# Side-chain replacements in a minibinder against a MarR family regulator

A lone cysteine lies among the leucines and alanines of the site studied here, a hydrophobic patch edged with charged residues. The target is a MarR family winged helix-turn-helix transcriptional regulator from Breoghania sp., and the binder was an 84-residue helical minibinder. All structures and binding outcomes below were computed, and none was measured.

Target sequence: MTVEPTERPISFLLTDLARLARRHFAKGLADARLGLTLGEARTLAFVQRLSDTRQSVLAEYLGVEPMTLVGFLDRLEAAGLVERCPDPNDRRAKLIRLTDKAALAIHCFDPLIESIRKQAFAGFSDADIERTFALLQALQTNLATNTPEPAADGNKKTR

Starting binder: MSKKEKQLKAAAEMANSLKKYVKKKYGVELSPEDLASLGAIIRAGLAAIAASDDDDDDDDDKFDAFNKMLDAIYNYIKKILKNQ

Computed backbone of the complex, before any changes:
Amino acid sequence: MTVEPTERPISFLLTDLARLARRHFAKGLADARLGLTLGEARTLAFVQRLSDTRQSVLAEYLGVEPMTLVGFLDRLEAAGLVERCPDPNDRRAKLIRLTDKAALAIHCFDPLIESIRKQAFAGFSDADIERTFALLQALQTNLATNTPEPAADGNKKTR
Amino acid sequence: MSKKEKQLKAAAEMANSLKKYVKKKYGVELSPEDLASLGAIIRAGLAAIAASDDDDDDDDDKFDAFNKMLDAIYNYIKKILKNQ
């Protein structure tokens, strides 16, 4: 079926779009002078989206080192924006949750997120916007379904 | 647009976002007076965050100012919800 190699691999496009989106978000945070770092703001947004997720999973989604995430969570928890709770199904693990106060912090970002959306979709029809989201969600589902296990599974073999 | 105009626009947009959130979450429509009050709280908070921008480069001061703004917004919204 493939007649010609891809000139623009999809992974490069996705990485570049993510970089550009983060750059717009960082600029908006600086312009709004909200006092949050990009890392802290992204952490809040991902905790909201992932709901009751483990720290290790959250670090993977954010693309940050685990100790970097610990620093973000320590500050956010001290401010009453997140909490760490034992996982009822695995007492060795902790889940990360938003507090009610954190909903306010996230809504301070809503105008910024909407501004980025309007800029990204400038010139698109509503139908094209809707289809773009549907196609991107389908790509996310396909990649998430067969996500390779981290190397940590090798430790189970030693026991 | 001037920095002052950007801050005023940002405060108004945040207040409107909070209005939508409160209506969706709690079914409560914020009055124009409540929006003005939230806008004033946000403007004061943004000013306090900007004032913490001295040469000592302690980002904890900016975060503390932001957190105080969130506390003020949260306490104000709790007051509105209590009076429903």

Binder helices 1 and 3 made most of the initial contacts. Each step applied replacements to the template, meaning the best design up to that point.

## 1. L18V + K62H

The L18V + K62H variant was predicted to bind about as tightly as the template, which was retained. On helix 1, the shorter valine traded target L104 for C108, while binder Y21 shifted onto L104, perhaps compensating. Position 62 only grazed target G35 with either side chain.

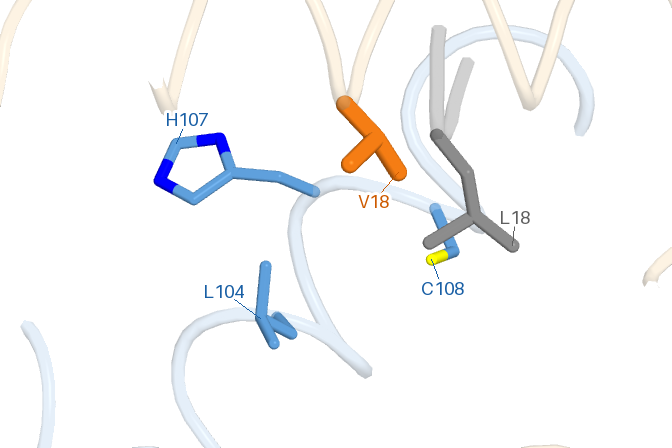
L18V beside target L104, H107 and C108, with the old side chain gray, the new one orange and target residues blue. Dashes in these pictures mark polar contacts in a single prediction; the description keeps to bonds found in a majority of the models.

## 2. E13D + Y74Q

With E13D + Y74Q, predicted affinity climbed, and the variant became the template. D13 still rested on target P111. On helix 3, glutamine kept the tyrosine's contacts with target K101 and L104 but released D100, which formed a salt bridge with binder K25. Removing the ring may have made room for that pair, although neither replacement was tested alone.

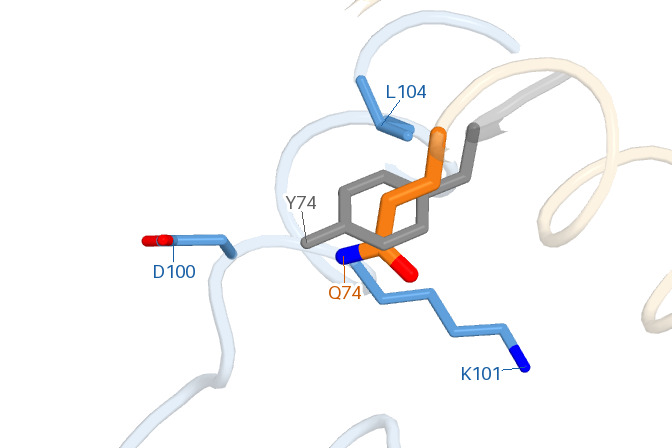
Y74Q with target D100, K101 and L104.

## 3. D13L + F66L

The binder with D13L + F66L was a weaker predicted hit than the template. L13 preserved the contact with target P111. On helix 3, however, F66 had spanned target L34, L36, A105 and C108, whereas leucine reached only L36, suggesting an underfilled hydrophobic patch.

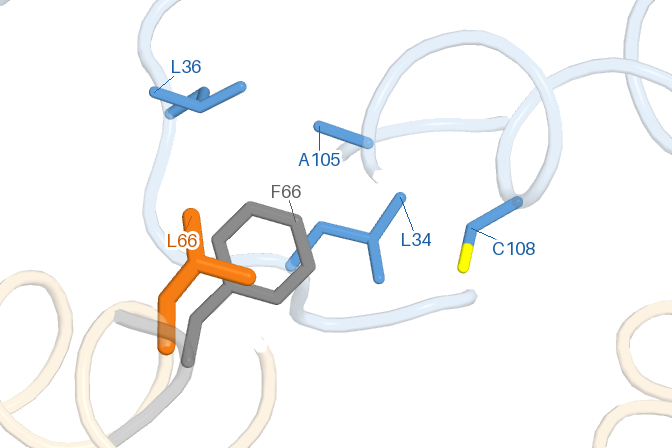
F66L with target L34, L36, A105 and C108.

## 4. F63L + N67Y + D71Q

The F63L + N67Y + D71Q variant was predicted to bind far less tightly, with no reliable bound structure. In the template, F63 had covered target G35, L36, R75 and A79, while N67 hydrogen-bonded to target K101 and D71 formed a salt bridge with it. The loss could not be assigned among these helix 3 positions.

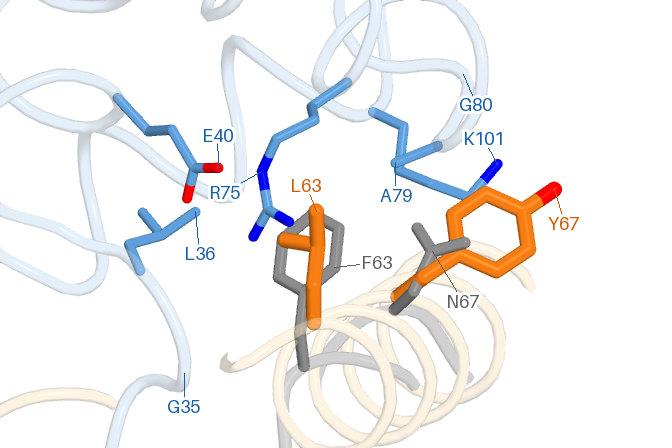
F63L + N67Y with target L36, R75, A79 and K101.

## 5. S17T + D71M

Where S17T + D71M was introduced, predicted affinity fell sharply, and the binder could not be placed with confidence. S17, on helix 1, had hydrogen-bonded to target H107 and D110. Threonine retains the hydroxyl but adds a methyl group, and methionine cannot form a salt bridge with target K101. Either could have been responsible.

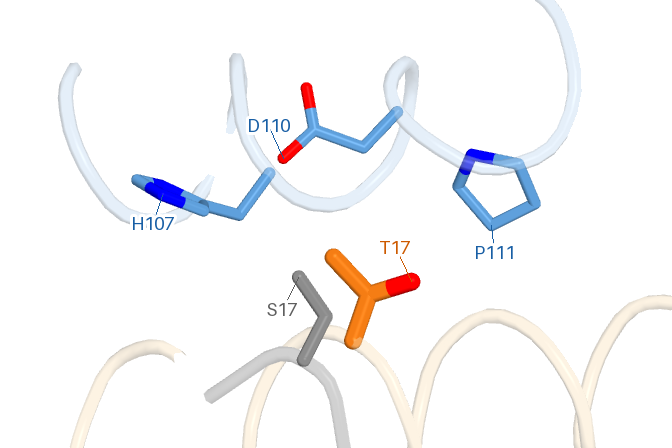
S17T with target H107, D110 and P111.

## 6. D71Y

D71Y alone gave a much weaker predicted hit, again without a dependable model of the complex. It removed the charge that paired with target K101 and put a large ring in its place, so this step could not distinguish lost attraction from crowding.

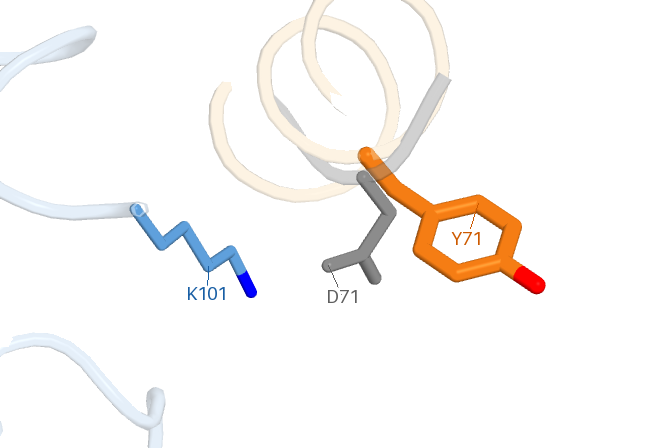
D71Y beside target K101.

## 7. M14I

The M14I variant was predicted to bind more tightly and became the template. On helix 1, methionine had touched target C108, and isoleucine reached P111 as well. The branched, less flexible side chain plausibly fitted this nonpolar surface better.

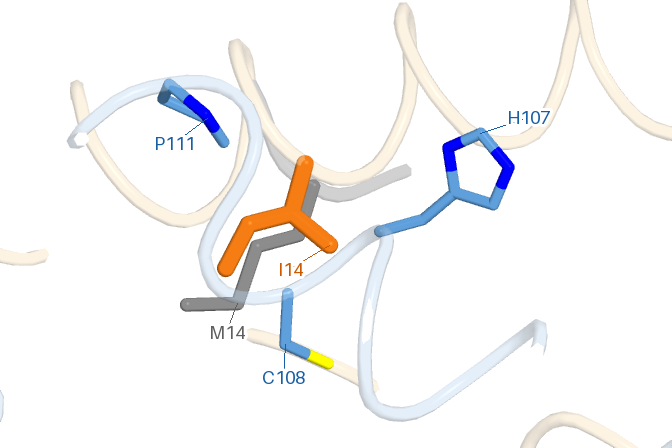
M14I with target H107, C108 and P111.

## 8. F66R + I73F

With F66R + I73F, predicted affinity dropped steeply, and no convincing complex emerged. Arginine brought a charge to the hydrophobic patch formed by target L34, L36, A105 and C108, where burial would probably be costly. Phenylalanine also added bulk where I73 had lain against target L104.

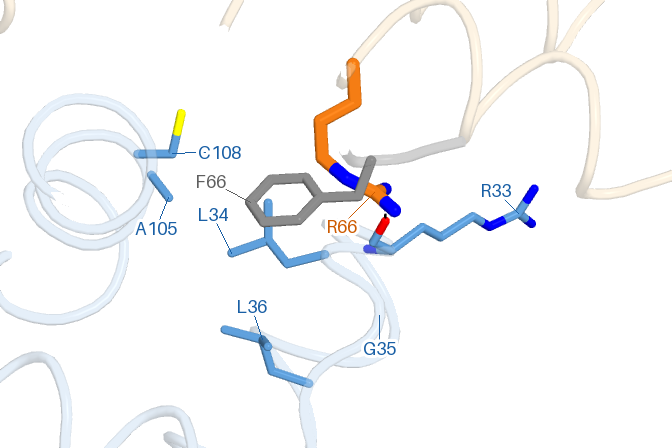
F66R with target L34, L36, A105 and C108.

## 9. Y21V + F66M + Q74K

The binder with Y21V + F66M + Q74K was a far weaker predicted hit, and its placement was uncertain. Two rings disappeared together: Y21 from target A103, L104 and H107, and F66 from the hydrophobic patch. Lysine additionally put a positive charge near target K101. Their separate costs remained unknown.

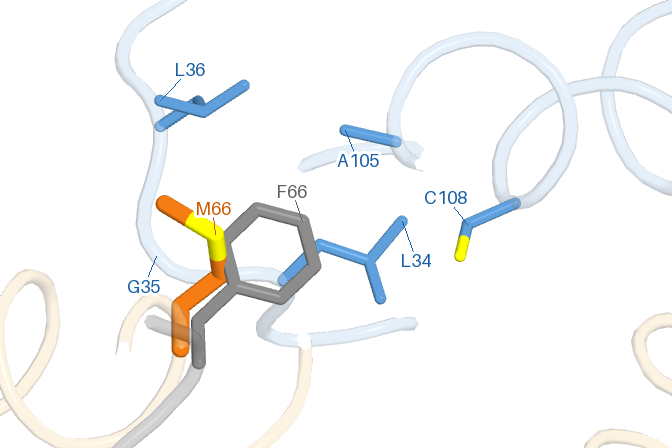
F66M with target L34, L36, A105 and C108.

## 10. L18A + D54N + D71T

The L18A + D54N + D71T variant was predicted to bind less tightly than the template. L18 had packed against target L104 and H107, but alanine only brushed L104 and C108, and binder S17 lost both hydrogen bonds. T71 gave up the salt bridge to target K101, while loop position 54 made no lasting contact in either form. Looser seating of helix 1 was one plausible cause.

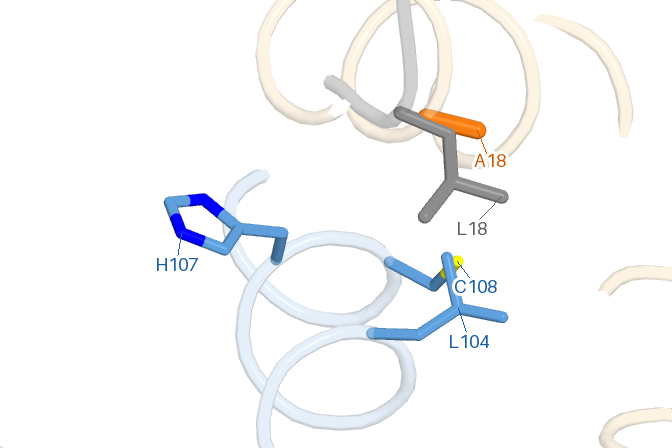
L18A with target L104, H107 and C108.

## 11. F63Q + L70W

Where F63Q + L70W was made, predicted affinity fell heavily, leaving no trustworthy bound arrangement. Glutamine put a polar group where a ring had covered target G35, L36 and A79. Tryptophan may also have been too large for the space L70 occupied between target K101, L104 and A105.

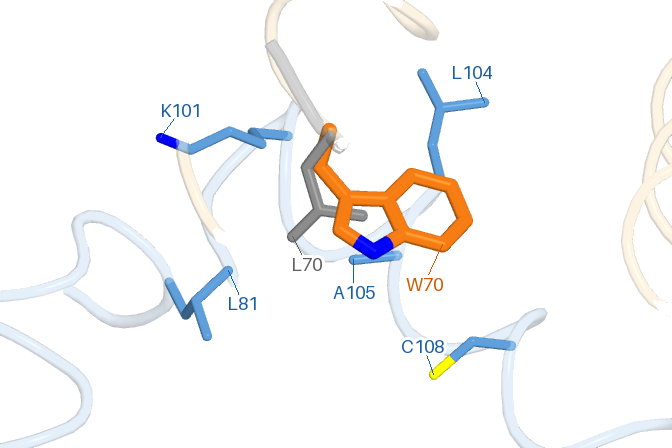
L70W with target K101, L104 and A105.

## 12. L18Y + F63A

L18Y + F63A produced a much weaker predicted hit. Y18 gained contact with target C108 and a hydrogen bond to the L104 backbone, but binder Y21 lost its packing on target A103 and L104. Alanine at 63 kept none of the ring's contacts. Both an emptied site and a displaced neighbour may have contributed.

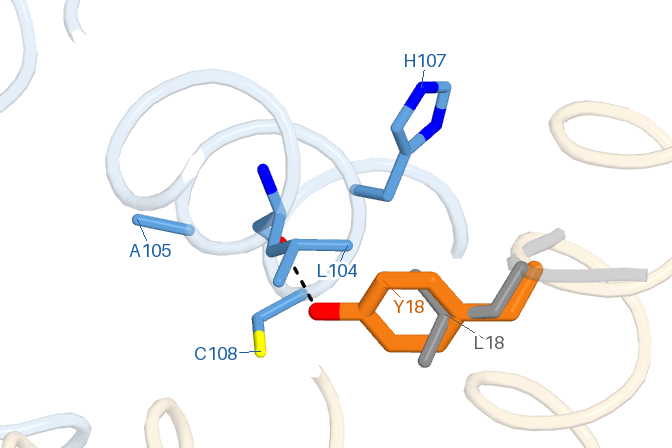
L18Y with target L104, H107 and C108.

## 13. I49V + L70F

The I49V + L70F variant was predicted to bind less tightly. On helix 2, valine touched target R33 instead of L34. F70 exchanged target K101 for C108, while binder I14 left target P111 and S17 lost its hydrogen bonds, suggesting that the larger ring had nudged helix 1.

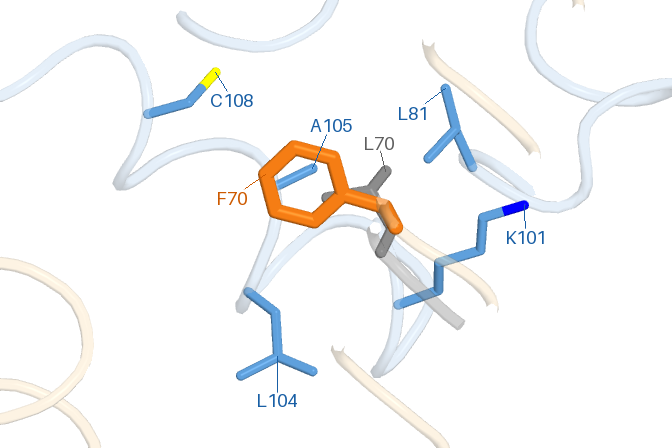
L70F with target K101, L104, A105 and C108.

## 14. K3E + K6R

With K3E + K6R, predicted affinity rose, and both replacements entered the template. Neither lysine, near the start of helix 1, had made a lasting contact, and R6 made none either. E3 formed a salt bridge with target R33, making the charge reversal the likelier, though unisolated, source of the gain.

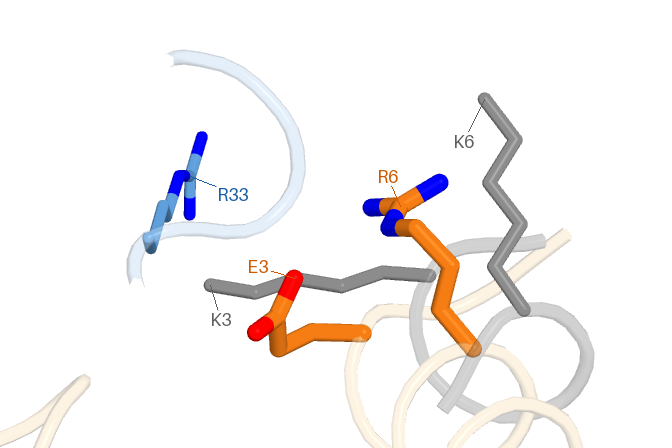
K3E + K6R near target R33.

## 15. E3M + S17P

The binder with E3M + S17P was a far weaker predicted hit. Methionine abolished the salt bridge to target R33, and proline lost the hydrogen bonds to target H107 and D110. Proline may also have distorted helix 1, since binder I14 and L18 each lost a packing partner.

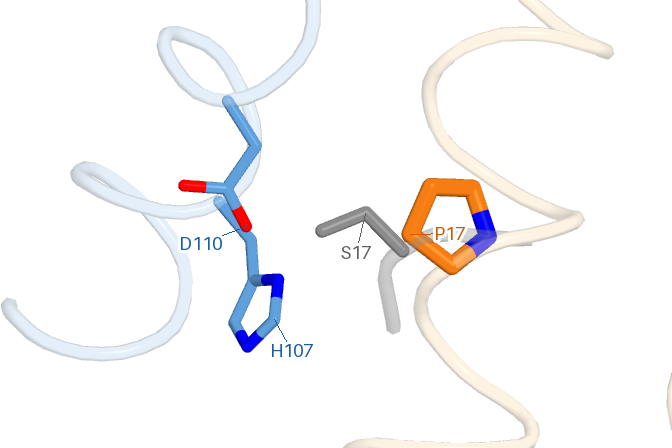
S17P with target H107 and D110.

## 16. S17K + D71Y

The S17K + D71Y variant was predicted to bind far less tightly and had no well-defined binding mode. Lysine replaced the compact hydroxyl that bridged target H107 and D110. Because D71Y had been severely damaging alone, little could be inferred about the lysine.

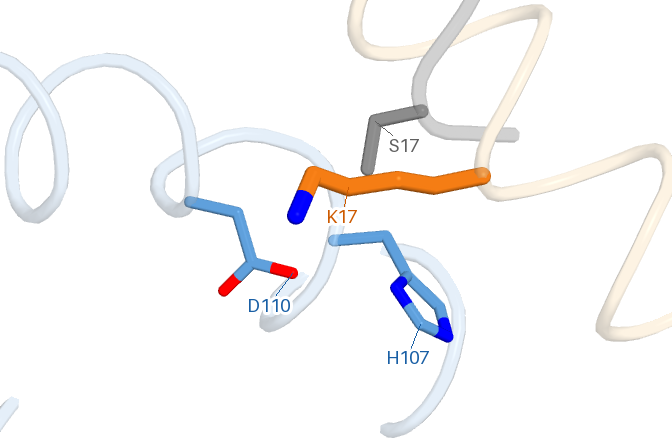
S17K with target H107 and D110.

## 17. A12G + D71G + K82A

Where A12G + D71G + K82A was introduced, predicted affinity climbed, giving a new template. Positions 12 and 82 had no persistent target contact. Glycine surrendered the salt bridge to target K101, while binder N67 gained a hydrogen bond to the target A79 backbone and F63 reached target E40. The contacts did not fully explain the gain, but the salt bridge was evidently dispensable here, which pointed to bulk as the problem with D71Y.

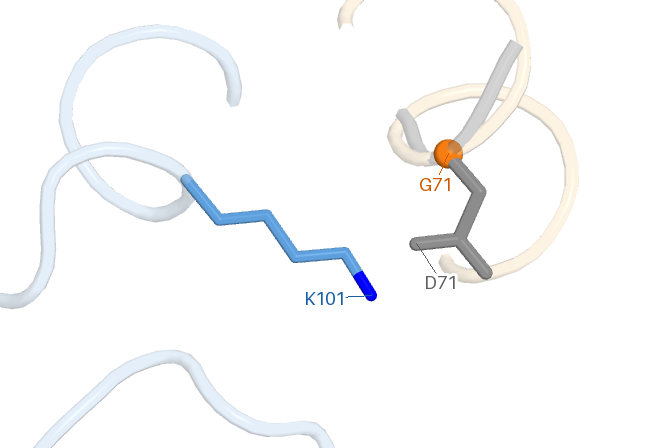
D71G beside target K101.

## 18. R6K + Y21F + F63M

R6K + Y21F + F63M gave a weaker predicted hit, and the template was retained. K6 no longer approached the like-charged target R33, and F21 kept the tyrosine's packing. Methionine held target L36 and A79 but lost E40 and R75, and the salt bridge from binder D60 to R75 disappeared, making position 63 the likeliest cause.

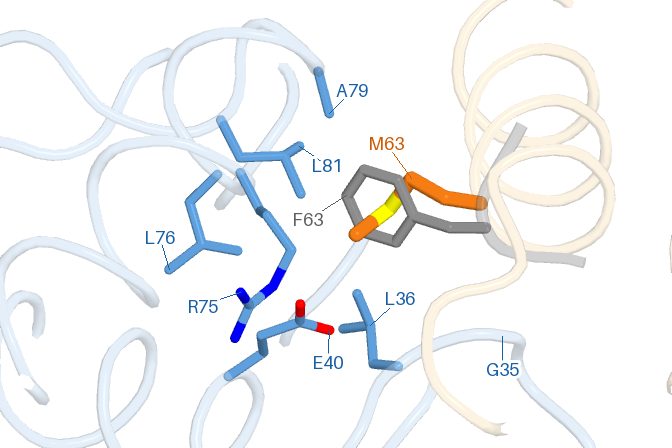
F63M with target L36, E40, R75 and A79.

## What the target wants from a binder

The best design came from step 17 and carried K3E + K6R + A12G + E13D + M14I + D71G + Y74Q + K82A. It was predicted to bind far more tightly than the starting binder, through a confidently modelled interface.

Final binder: MSEKERQLKAAGDIANSLKKYVKKKYGVELSPEDLASLGAIIRAGLAAIAASDDDDDDDDDKFDAFNKMLGAIQNYIKKILANQ

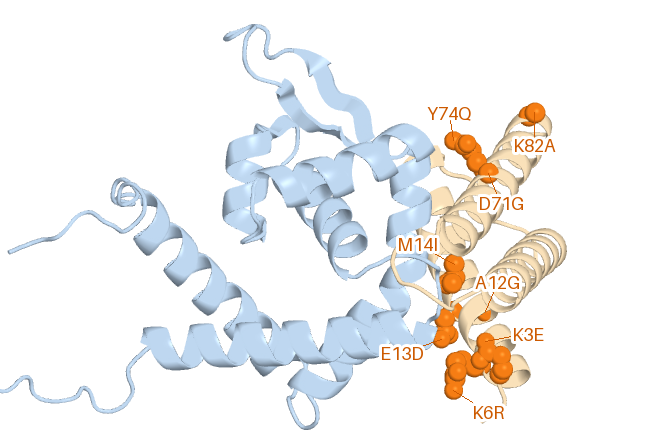
The final complex, with the target pale blue, the binder pale orange and side chains that differ from the start as orange spheres.

The predictions favored a closely fitted hydrophobic core. On binder helix 3, this meant phenylalanine at 63 over target L36 and A79, phenylalanine at 66 across L34, L36, A105 and C108, and leucine at 70 against L104 and A105. On helix 1, it meant isoleucine at 14 against target C108, a medium aliphatic residue at 18, and a ring at 21 over A103, L104 and H107.

Around that core, the favored design paired binder E3, K25 and D60 with target R33, D100 and R75, respectively. Binder S17 hydrogen-bonded to target H107 and D110, and binder N67 to target A79 and K101.

Most replacements were tested in combination, so individual preferences remain inferences. With that caution, the predictions favored keeping both phenylalanines and S17, avoiding rings at 18 and 70, and leaving position 71 small, as glycine or aspartate, beside target K101.